Scientist: The target is spinach large ribosomal subunit protein uL6c: KESRIGKQPITVPANVAIAMEGQDLKVKGPLGELSITYPREVLVEKQESGFLRVRKAVETRRANQMHGLFRTLTDNMVVGVSKGFEKKLQLVGVGYRATVEGKDLILSLGFSHPVRMAIPDELQVKVEENTKVTVSGRDKSVVGQFAATIRSWRPPEPYKGKGVRYVDEVVRRKEGKAGKKK

The starting minibinder is: GLEELKFELKILRMRNRQTKREMIENYDRLSKEEAKGLQEEFNEYLKMIIKKLAEIAEARAAQ

This is the structural model for those sequences.
Amino acid sequence: KESRIGKQPITVPANVAIAMEGQDLKVKGPLGELSITYPREVLVEKQESGFLRVRKAVETRRANQMHGLFRTLTDNMVVGVSKGFEKKLQLVGVGYRATVEGKDLILSLGFSHPVRMAIPDELQVKVEENTKVTVSGRDKSVVGQFAATIRSWRPPEPYKGKGVRYVDEVVRRKEGKAGKKK
Amino acid sequence: GLEELKFELKILRMRNRQTKREMIENYDRLSKEEAKGLQEEFNEYLKMIIKKLAEIAEARAAQ
Repeated sequence: KESRIGKQPITVPANVAIAMEGQDLKVKGPLGELSITYPREVLVEKQESGFLRVRKAVETRRANQMHGLFRTLTDNMVVGVSKGFEKKLQLVGVGYRATVEGKDLILSLGFSHPVRMAIPDELQVKVEENTKVTVSGRDKSVVGQFAATIRSWRPPEPYKGKGVRYVDEVVRRKEGKAGKKK
Repeated sequence: GLEELKFELKILRMRNRQTKREMIENYDRLSKEEAKGLQEEFNEYLKMIIKKLAEIAEARAAQ
């Protein structure tokens, strides 16, 4: 009997190749190749319609935990090698600018020196209008780490939102603070 | 093991934050060579962090 998570198949795009050998899965796509080795408690089945199903081999507490984790890891692998992961950032503030020079991301964030961040080979960084930064790559954690590091130089401040923010970030503004003295 | 890798990542992140803080707090007083040195140190820790994330992903996949 499958858990609710085990009923959610993973869509495998046509441009992603799947190779299975025992408990080893390799996925190969336009953005690269990733592999994973499943614990004995977890099975992966390639379905006729271009789907993968991650299932429990036994009904134990460990198998339930591993099933959820590895279903998510498998889905991330397939997405990563096909369309990839991205994070979009917006620089907000007068004079705040970003440019890409060779393999470096250059940030002008109001410091006396520009910030130079080396772009890892597995990531692509695109800058639009000198203020819109898109970080993309096949590894969700690496994309996230690099984007978070960019934001960390000048996180958005609560009053005017000045700084580096994710485009989908909710920056709560404080407007009632100007009301009363005391 | 995985717990050791996670601990190492925590340490690398801490050192990277320290380097960033030093850059932010001192940029106005640093020579060009000193600022470049800190930027290189920051980038080296970031590179180590990214490598460590890949190692952790492999360790989780092999469990």

All structures and binding effects here are computed, not measured.

What happens with the binder replacements Q39Y and A62Y?

Colleague: Both sit in helix 2. Q39 hydrogen-bonds to the target backbone at P114 and R116, and A62 grazes target T37. The variant is predicted to bind more weakly, so the start remains the reference. Y39 keeps the P114 bond and meets target V115 and W153, while Y62 rests against T37. Losing the R116 bond may contribute.

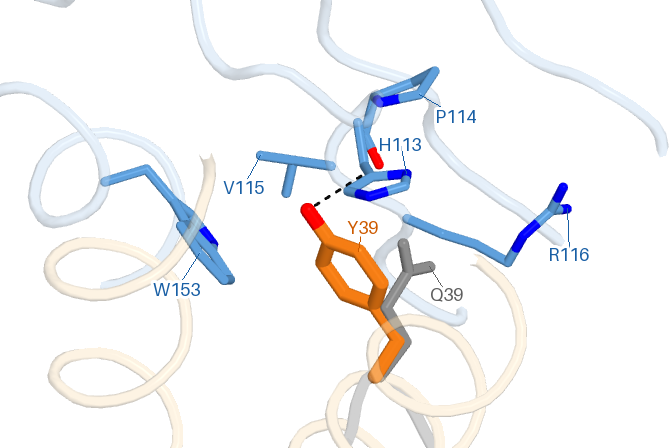
Q39Y near target P114, R116 and W153, with the old side chain gray, the new one orange and target residues blue. Dashes in these pictures mark polar contacts in a single prediction; the text counts only contacts that most of the models share.

Scientist: And Y27H?

Colleague: Y27, in the binder's connecting loop, lies against target F111 and H113, and its backbone bonds to H113. This variant is predicted to bind more tightly and becomes the reference. H27 still touches F111 and hydrogen-bonds to both the side chain and backbone of target S112. The smaller polar ring probably suits this target loop better.

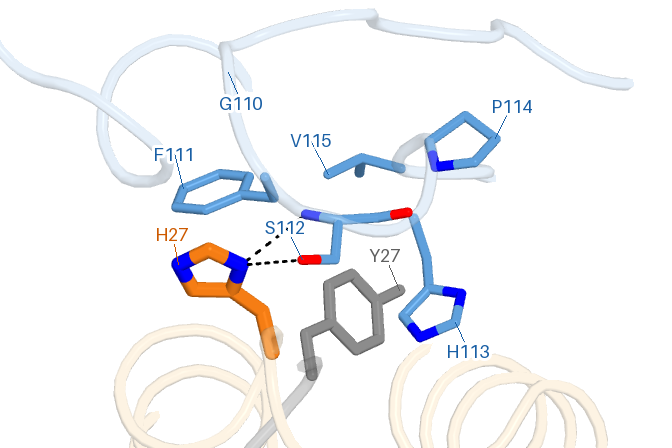
Y27H beside target F111, S112 and H113.

Scientist: What about K20I, M23Y, I24R and Q39V?

Colleague: In helix 1, K20, M23 and I24 surround target W153; K20 also bonds to target S152, and I24 touches F111. Q39 holds the target backbone. Predicted binding is about the same, and the reference stays. Y23 and R24 bond to the target backbone at H113 and W153, respectively, perhaps offsetting the hydrogen bonds that I20 and V39 give up.

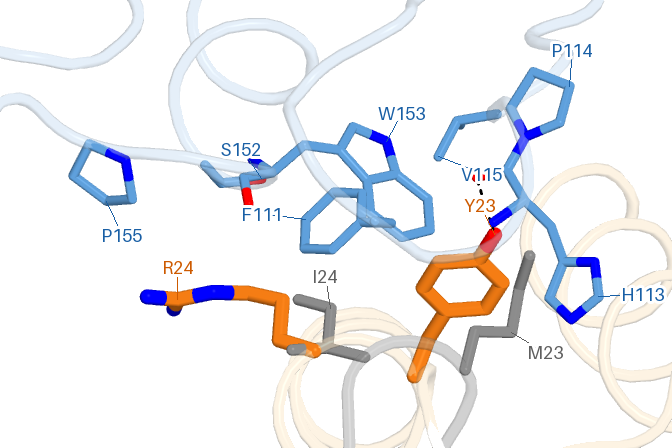
I24R and M23Y with target F111, H113 and W153.

Scientist: Suppose M23Y comes with D28N, R60K and Q63I?

Colleague: M23 contacts target W153, while the other three only skim the target. By the model, this variant is about as likely to bind, and it is not kept. Y23 again bonds to target H113, K60 reaches target L69 and I63 meets target M66. The added contacts bring no evident net benefit.

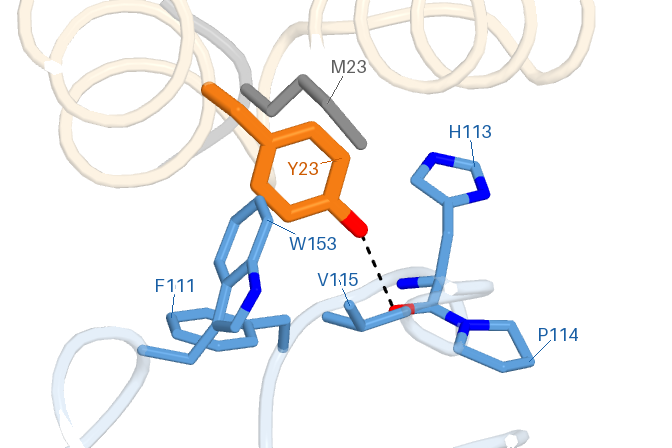
M23Y among target F111, H113 and W153.

Scientist: How do K20E, I50L, L53S and Q63I fare?

Colleague: K20 contacts target S152 and W153. Along helix 2, I50 covers target P120 and V142, and L53 covers S141 and Q145; Q63 is peripheral. The variant is predicted to bind more weakly. E20, S53 and the I63 backbone make new hydrogen bonds, but L50 leaves P120, S53 leaves S141 and binder I49 loses Q145. Reduced nonpolar packing is a plausible cause.

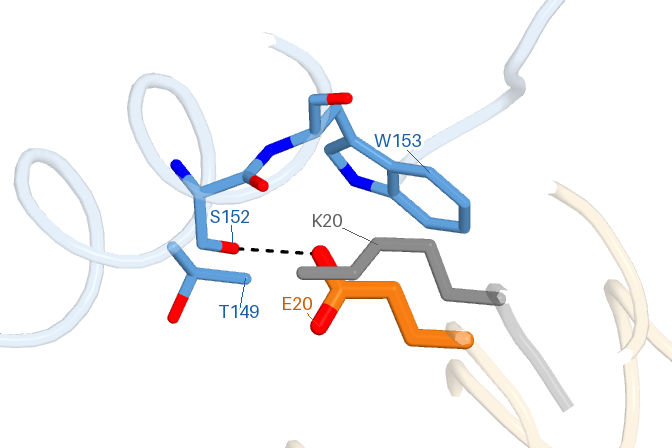
K20E near target T149, S152 and W153.

Scientist: What of M23Y, G37K, Q39T and F42Y?

Colleague: F42 in helix 2 sits against target T149 and W153. M23 shares W153, Q39 bonds to the target backbone, and G37 has no lasting partner. The model makes this variant less likely to bind. Y23 and Y42 gain backbone bonds, T39 loses them, and both Y42 and binder L46 lose T149. The hydroxyl at 42 may disturb the packing, though its effect is not isolated.

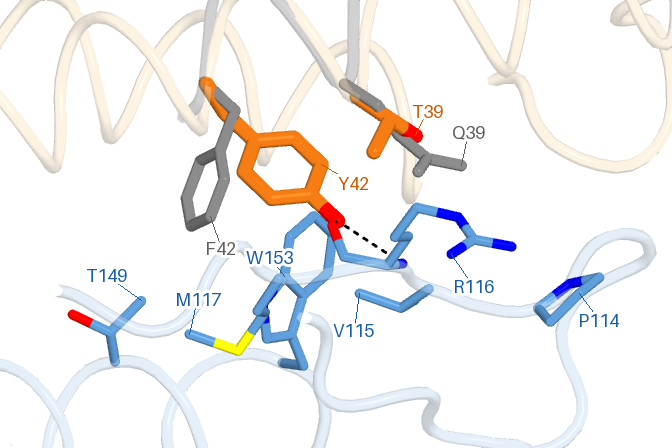
F42Y and Q39T with target R116, T149 and W153.

Scientist: And H27L with A35N?

Colleague: H27 touches target F111 and bonds to S112; A35, in helix 2, touches target H113. This pair is predicted to bind far more weakly. Both new residues still contact the target loop, but leucine's side chain cannot hydrogen-bond to S112, and binder L30 loses its backbone bond to H113. Those losses may matter, as may the larger residue at 35.

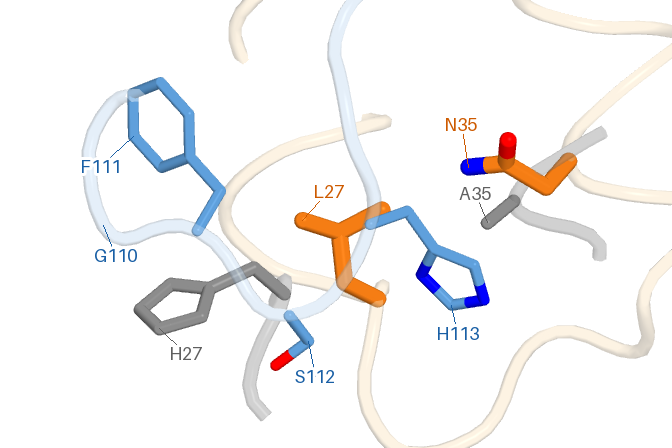
H27L and A35N beside target F111, S112 and H113.

Scientist: What do R60E and A61M do?

Colleague: Near the end of helix 2, R60 brushes target F70 and L73, while A61 touches target I36 and shares a backbone bond with T37. The variant is predicted to bind slightly more tightly, and both replacements enter the reference. M61 keeps I36 without the T37 bond, and E60 makes only glancing contact. The contacts do not explain the gain.

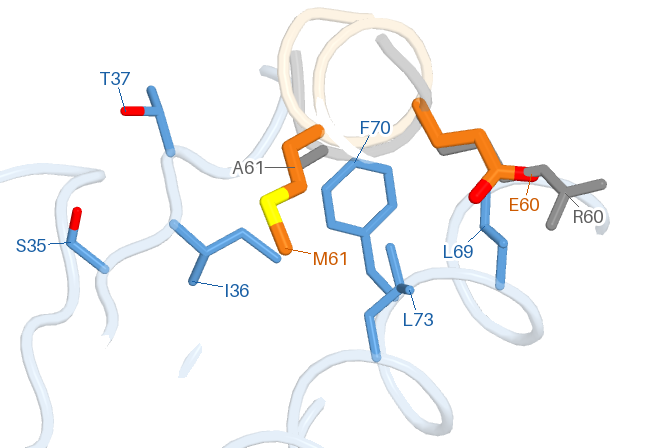
A61M and R60E near target I36, T37, L69 and F70.

Scientist: What about S31T?

Colleague: Loop residue S31 hardly reaches target H113. Predicted binding is essentially unchanged, so serine stays. T31 is just as marginal, which probably leaves its extra methyl group little to do.

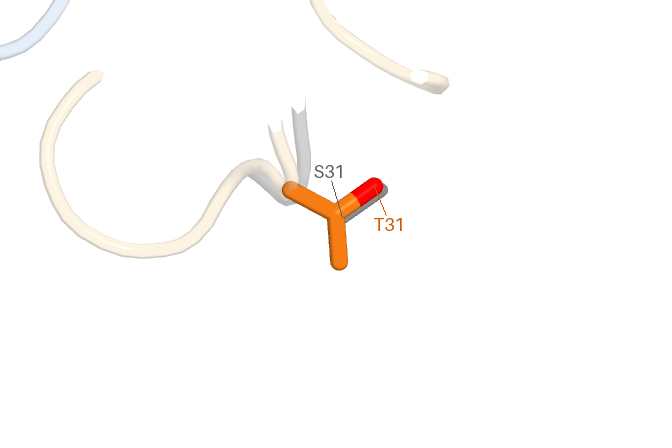
A close view of S31T.

Scientist: And K36E with Q39T?

Colleague: K36 in helix 2 has no stable partner, while Q39 lies against target V115 and R116 and bonds to the R116 backbone. The variant is about as likely to bind, by the model, and is set aside. E36 forms a salt bridge with R116, possibly compensating for the backbone bond that T39 lacks.

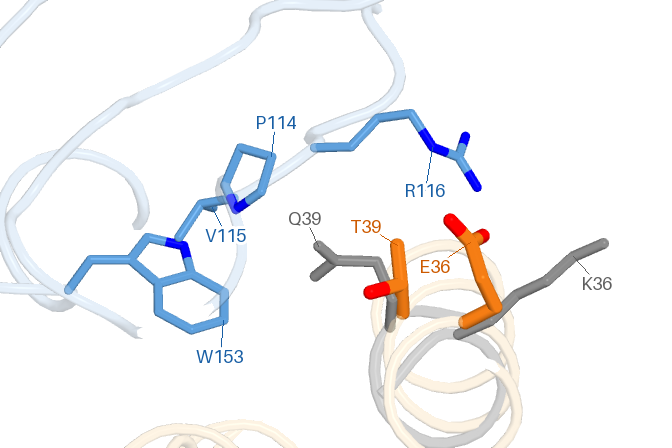
Q39T and K36E with target V115 and R116.

Scientist: How does A35Y compare?

Colleague: A35 rests on target H113. Predicted binding stays about level, and alanine remains. Y35 keeps that contact and adds a bond to the target backbone at P114. There seems to be room for a large residue, but little reward.

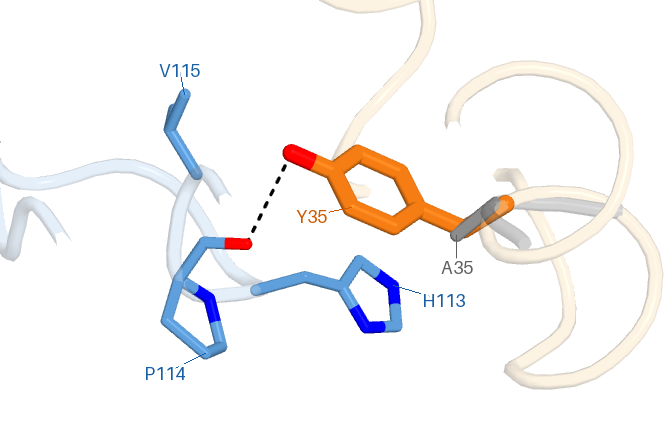
A35Y beside target H113, P114 and V115.

Scientist: What about K20V, K36E, Q39T and A57K?

Colleague: K20 bonds to target S152 and touches W153, Q39 bonds to target R116, and neither K36 nor A57 has a steady contact. By the model, this variant is slightly more likely to bind, so all four carry forward. V20 keeps W153 and T39 touches R116, while E36 is unpaired. Salt bridges join binder K57 to target D139 and binder E40 to R116. Since K36E with Q39T was neutral, V20 or K57 may supply the gain.

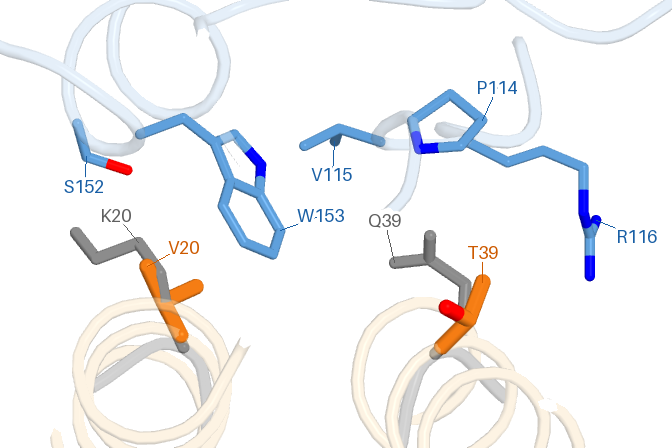
Q39T and K20V near target R116, S152 and W153.

Scientist: And V20I with E40D?

Colleague: V20 touches target W153, and E40 pairs with target R116. The prediction hardly moves, and the reference stands. I20 and D40 preserve both interactions, as their similar chemistry would suggest.

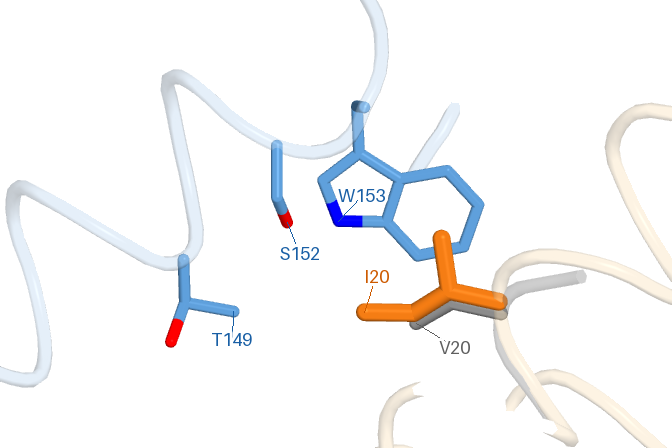
V20I with target T149, S152 and W153.

Scientist: What happens with V20P and F42A?

Colleague: Both old residues contact target W153, and F42 also covers target M117 and T149. The variant is predicted to bind about as tightly and is not adopted. A42 retains only W153, P20 touches target S152 and W153, and binder N16 bonds to T149. Proline usually strains a helix and alanine removes packing, so small rearrangements may be compensating.

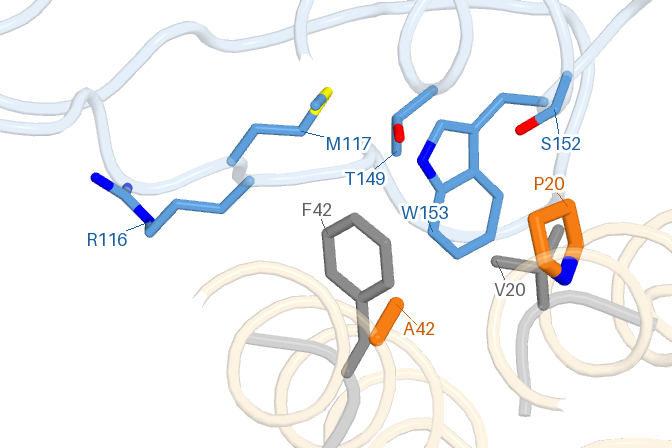
F42A and V20P near target M117, T149 and W153.

Scientist: How about M23L, H27S, E40F and E60I?

Colleague: M23 touches target W153, H27 bonds to target S112 and H113, E40 pairs with target R116, and E60 now contacts target L69. This variant is far less likely to bind, by the model. Its placement on the target is too uncertain to describe contacts. Removing both the histidine and the salt bridge could be costly, but no single replacement can be blamed.

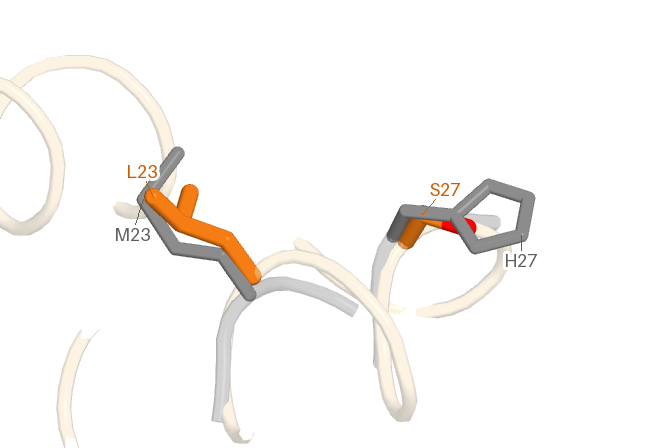
H27S and M23L, with the reference binder overlaid on the variant's pose.

Scientist: And L46F?

Colleague: L46, midway along helix 2, nestles against target F146 and T149. With phenylalanine, the binder is predicted to bind slightly more weakly. F46 adds target Q145, but binder T39 and E40 lose target R116, and binder I50 loses P120. The bulkier ring may nudge its neighbours away.

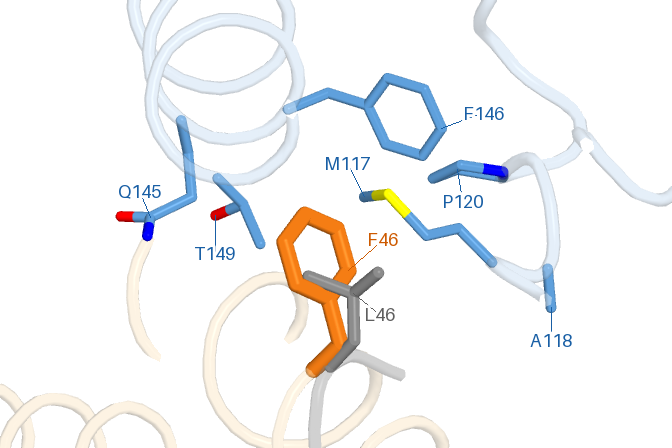
L46F among target P120, Q145, F146 and T149.

Scientist: What do L53V and E60F give?

Colleague: L53 lies across target S141 and Q145, and E60 touches target L69. The pair is predicted to bind more weakly. F60 spreads over target L69, F70 and L73, but V53 scarcely reaches S141, and the binder's E40 salt bridge disappears. As with serine, a shorter side chain at 53 may be the problem, though neither replacement appears alone.

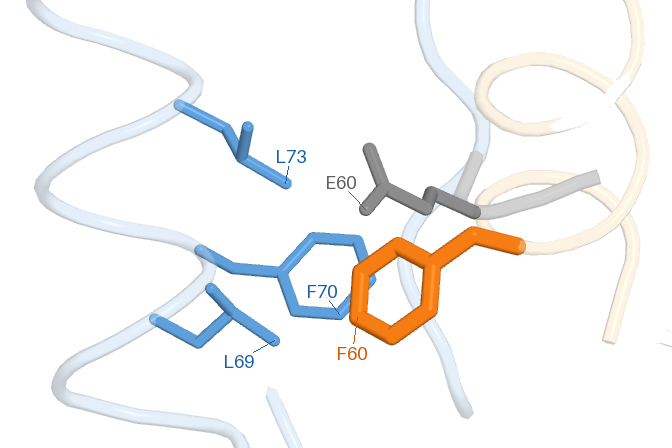
E60F beside target L69, F70 and L73.

Scientist: What about N16H, M23Y, E40D and F42A?

Colleague: N16 in helix 1 grazes target T149, M23 and F42 flank target W153, and E40 pairs with target R116. Predicted binding is similar, leaving the reference in place. H16 settles against T149 and Y23 bonds to the target H113 backbone, perhaps balancing the lost salt bridge and the reduced packing of A42.

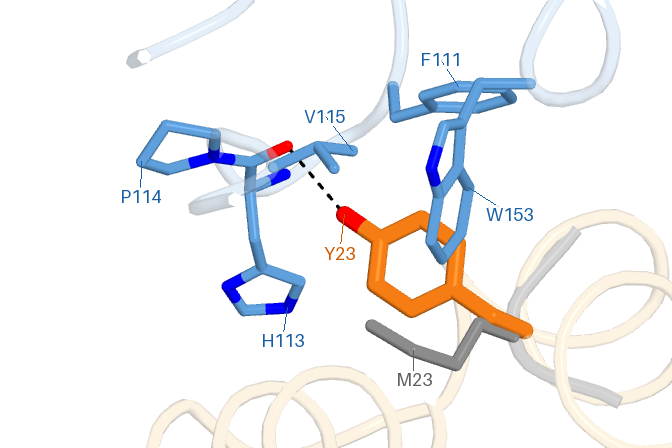
M23Y with target F111, H113, V115 and W153.

Scientist: And I24N, F42L, I49H and Q63Y?

Colleague: I24 covers target F111 and W153, F42 spans target M117, T149 and W153, I49 meets target Q145, and Q63 touches target M66. The variant is far less likely to bind, by the model, and no reliable arrangement of the complex emerges. Exchanging two isoleucines for polar residues may erode the nonpolar face, but there are no contacts to confirm that.

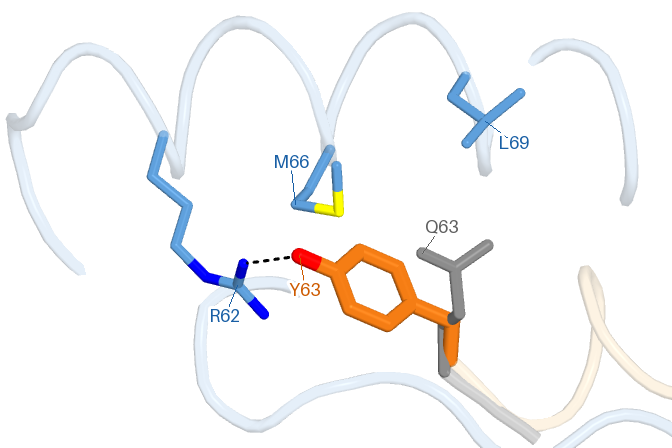
Q63Y with target R62, M66 and L69.

Scientist: Which variant ranks highest overall?

Colleague: The one carrying K20V, Y27H, K36E, Q39T, A57K, R60E and A61M. It has a confidently modelled interface and is predicted to bind far more tightly than the start.

Its sequence is: GLEELKFELKILRMRNRQTVREMIENHDRLSKEEAEGLTEEFNEYLKMIIKKLAEIKEAEMAQ

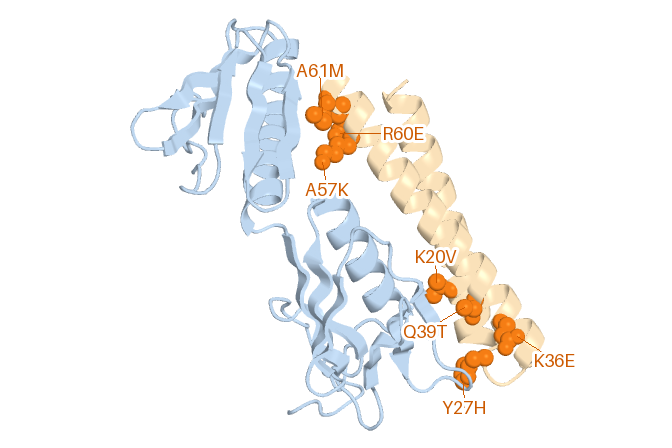
The final complex, with the target pale blue, the binder pale orange and side chains that differ from the start as orange spheres.

Scientist: What does this target want from a binder?

Colleague: The predictions favor histidine at binder position 27, hydrogen-bonding to target S112; this is the only gain traced to a single replacement. They also favor a continuous nonpolar face, with binder V20, M23, I24 and F42 around target W153, and binder L46, I49, I50 and L53 along the target helix from S141 to T149. Binder R13 and N43 add hydrogen bonds, though neither is varied. Smaller gains accompany methionine at 61 and complementary charges, with binder K57 facing target D139 and binder E40 facing target R116.

Binder positions 20, 31 and 35 tolerate some variety, and even alanine at 42 is neutral in combination. The predictions lean against phenylalanine at 46 and disfavor combinations that remove H27, shorten L53 or make both I24 and I49 polar. Extra contacts alone, such as those of tyrosine at 23 or 35, do not ensure tighter predicted binding.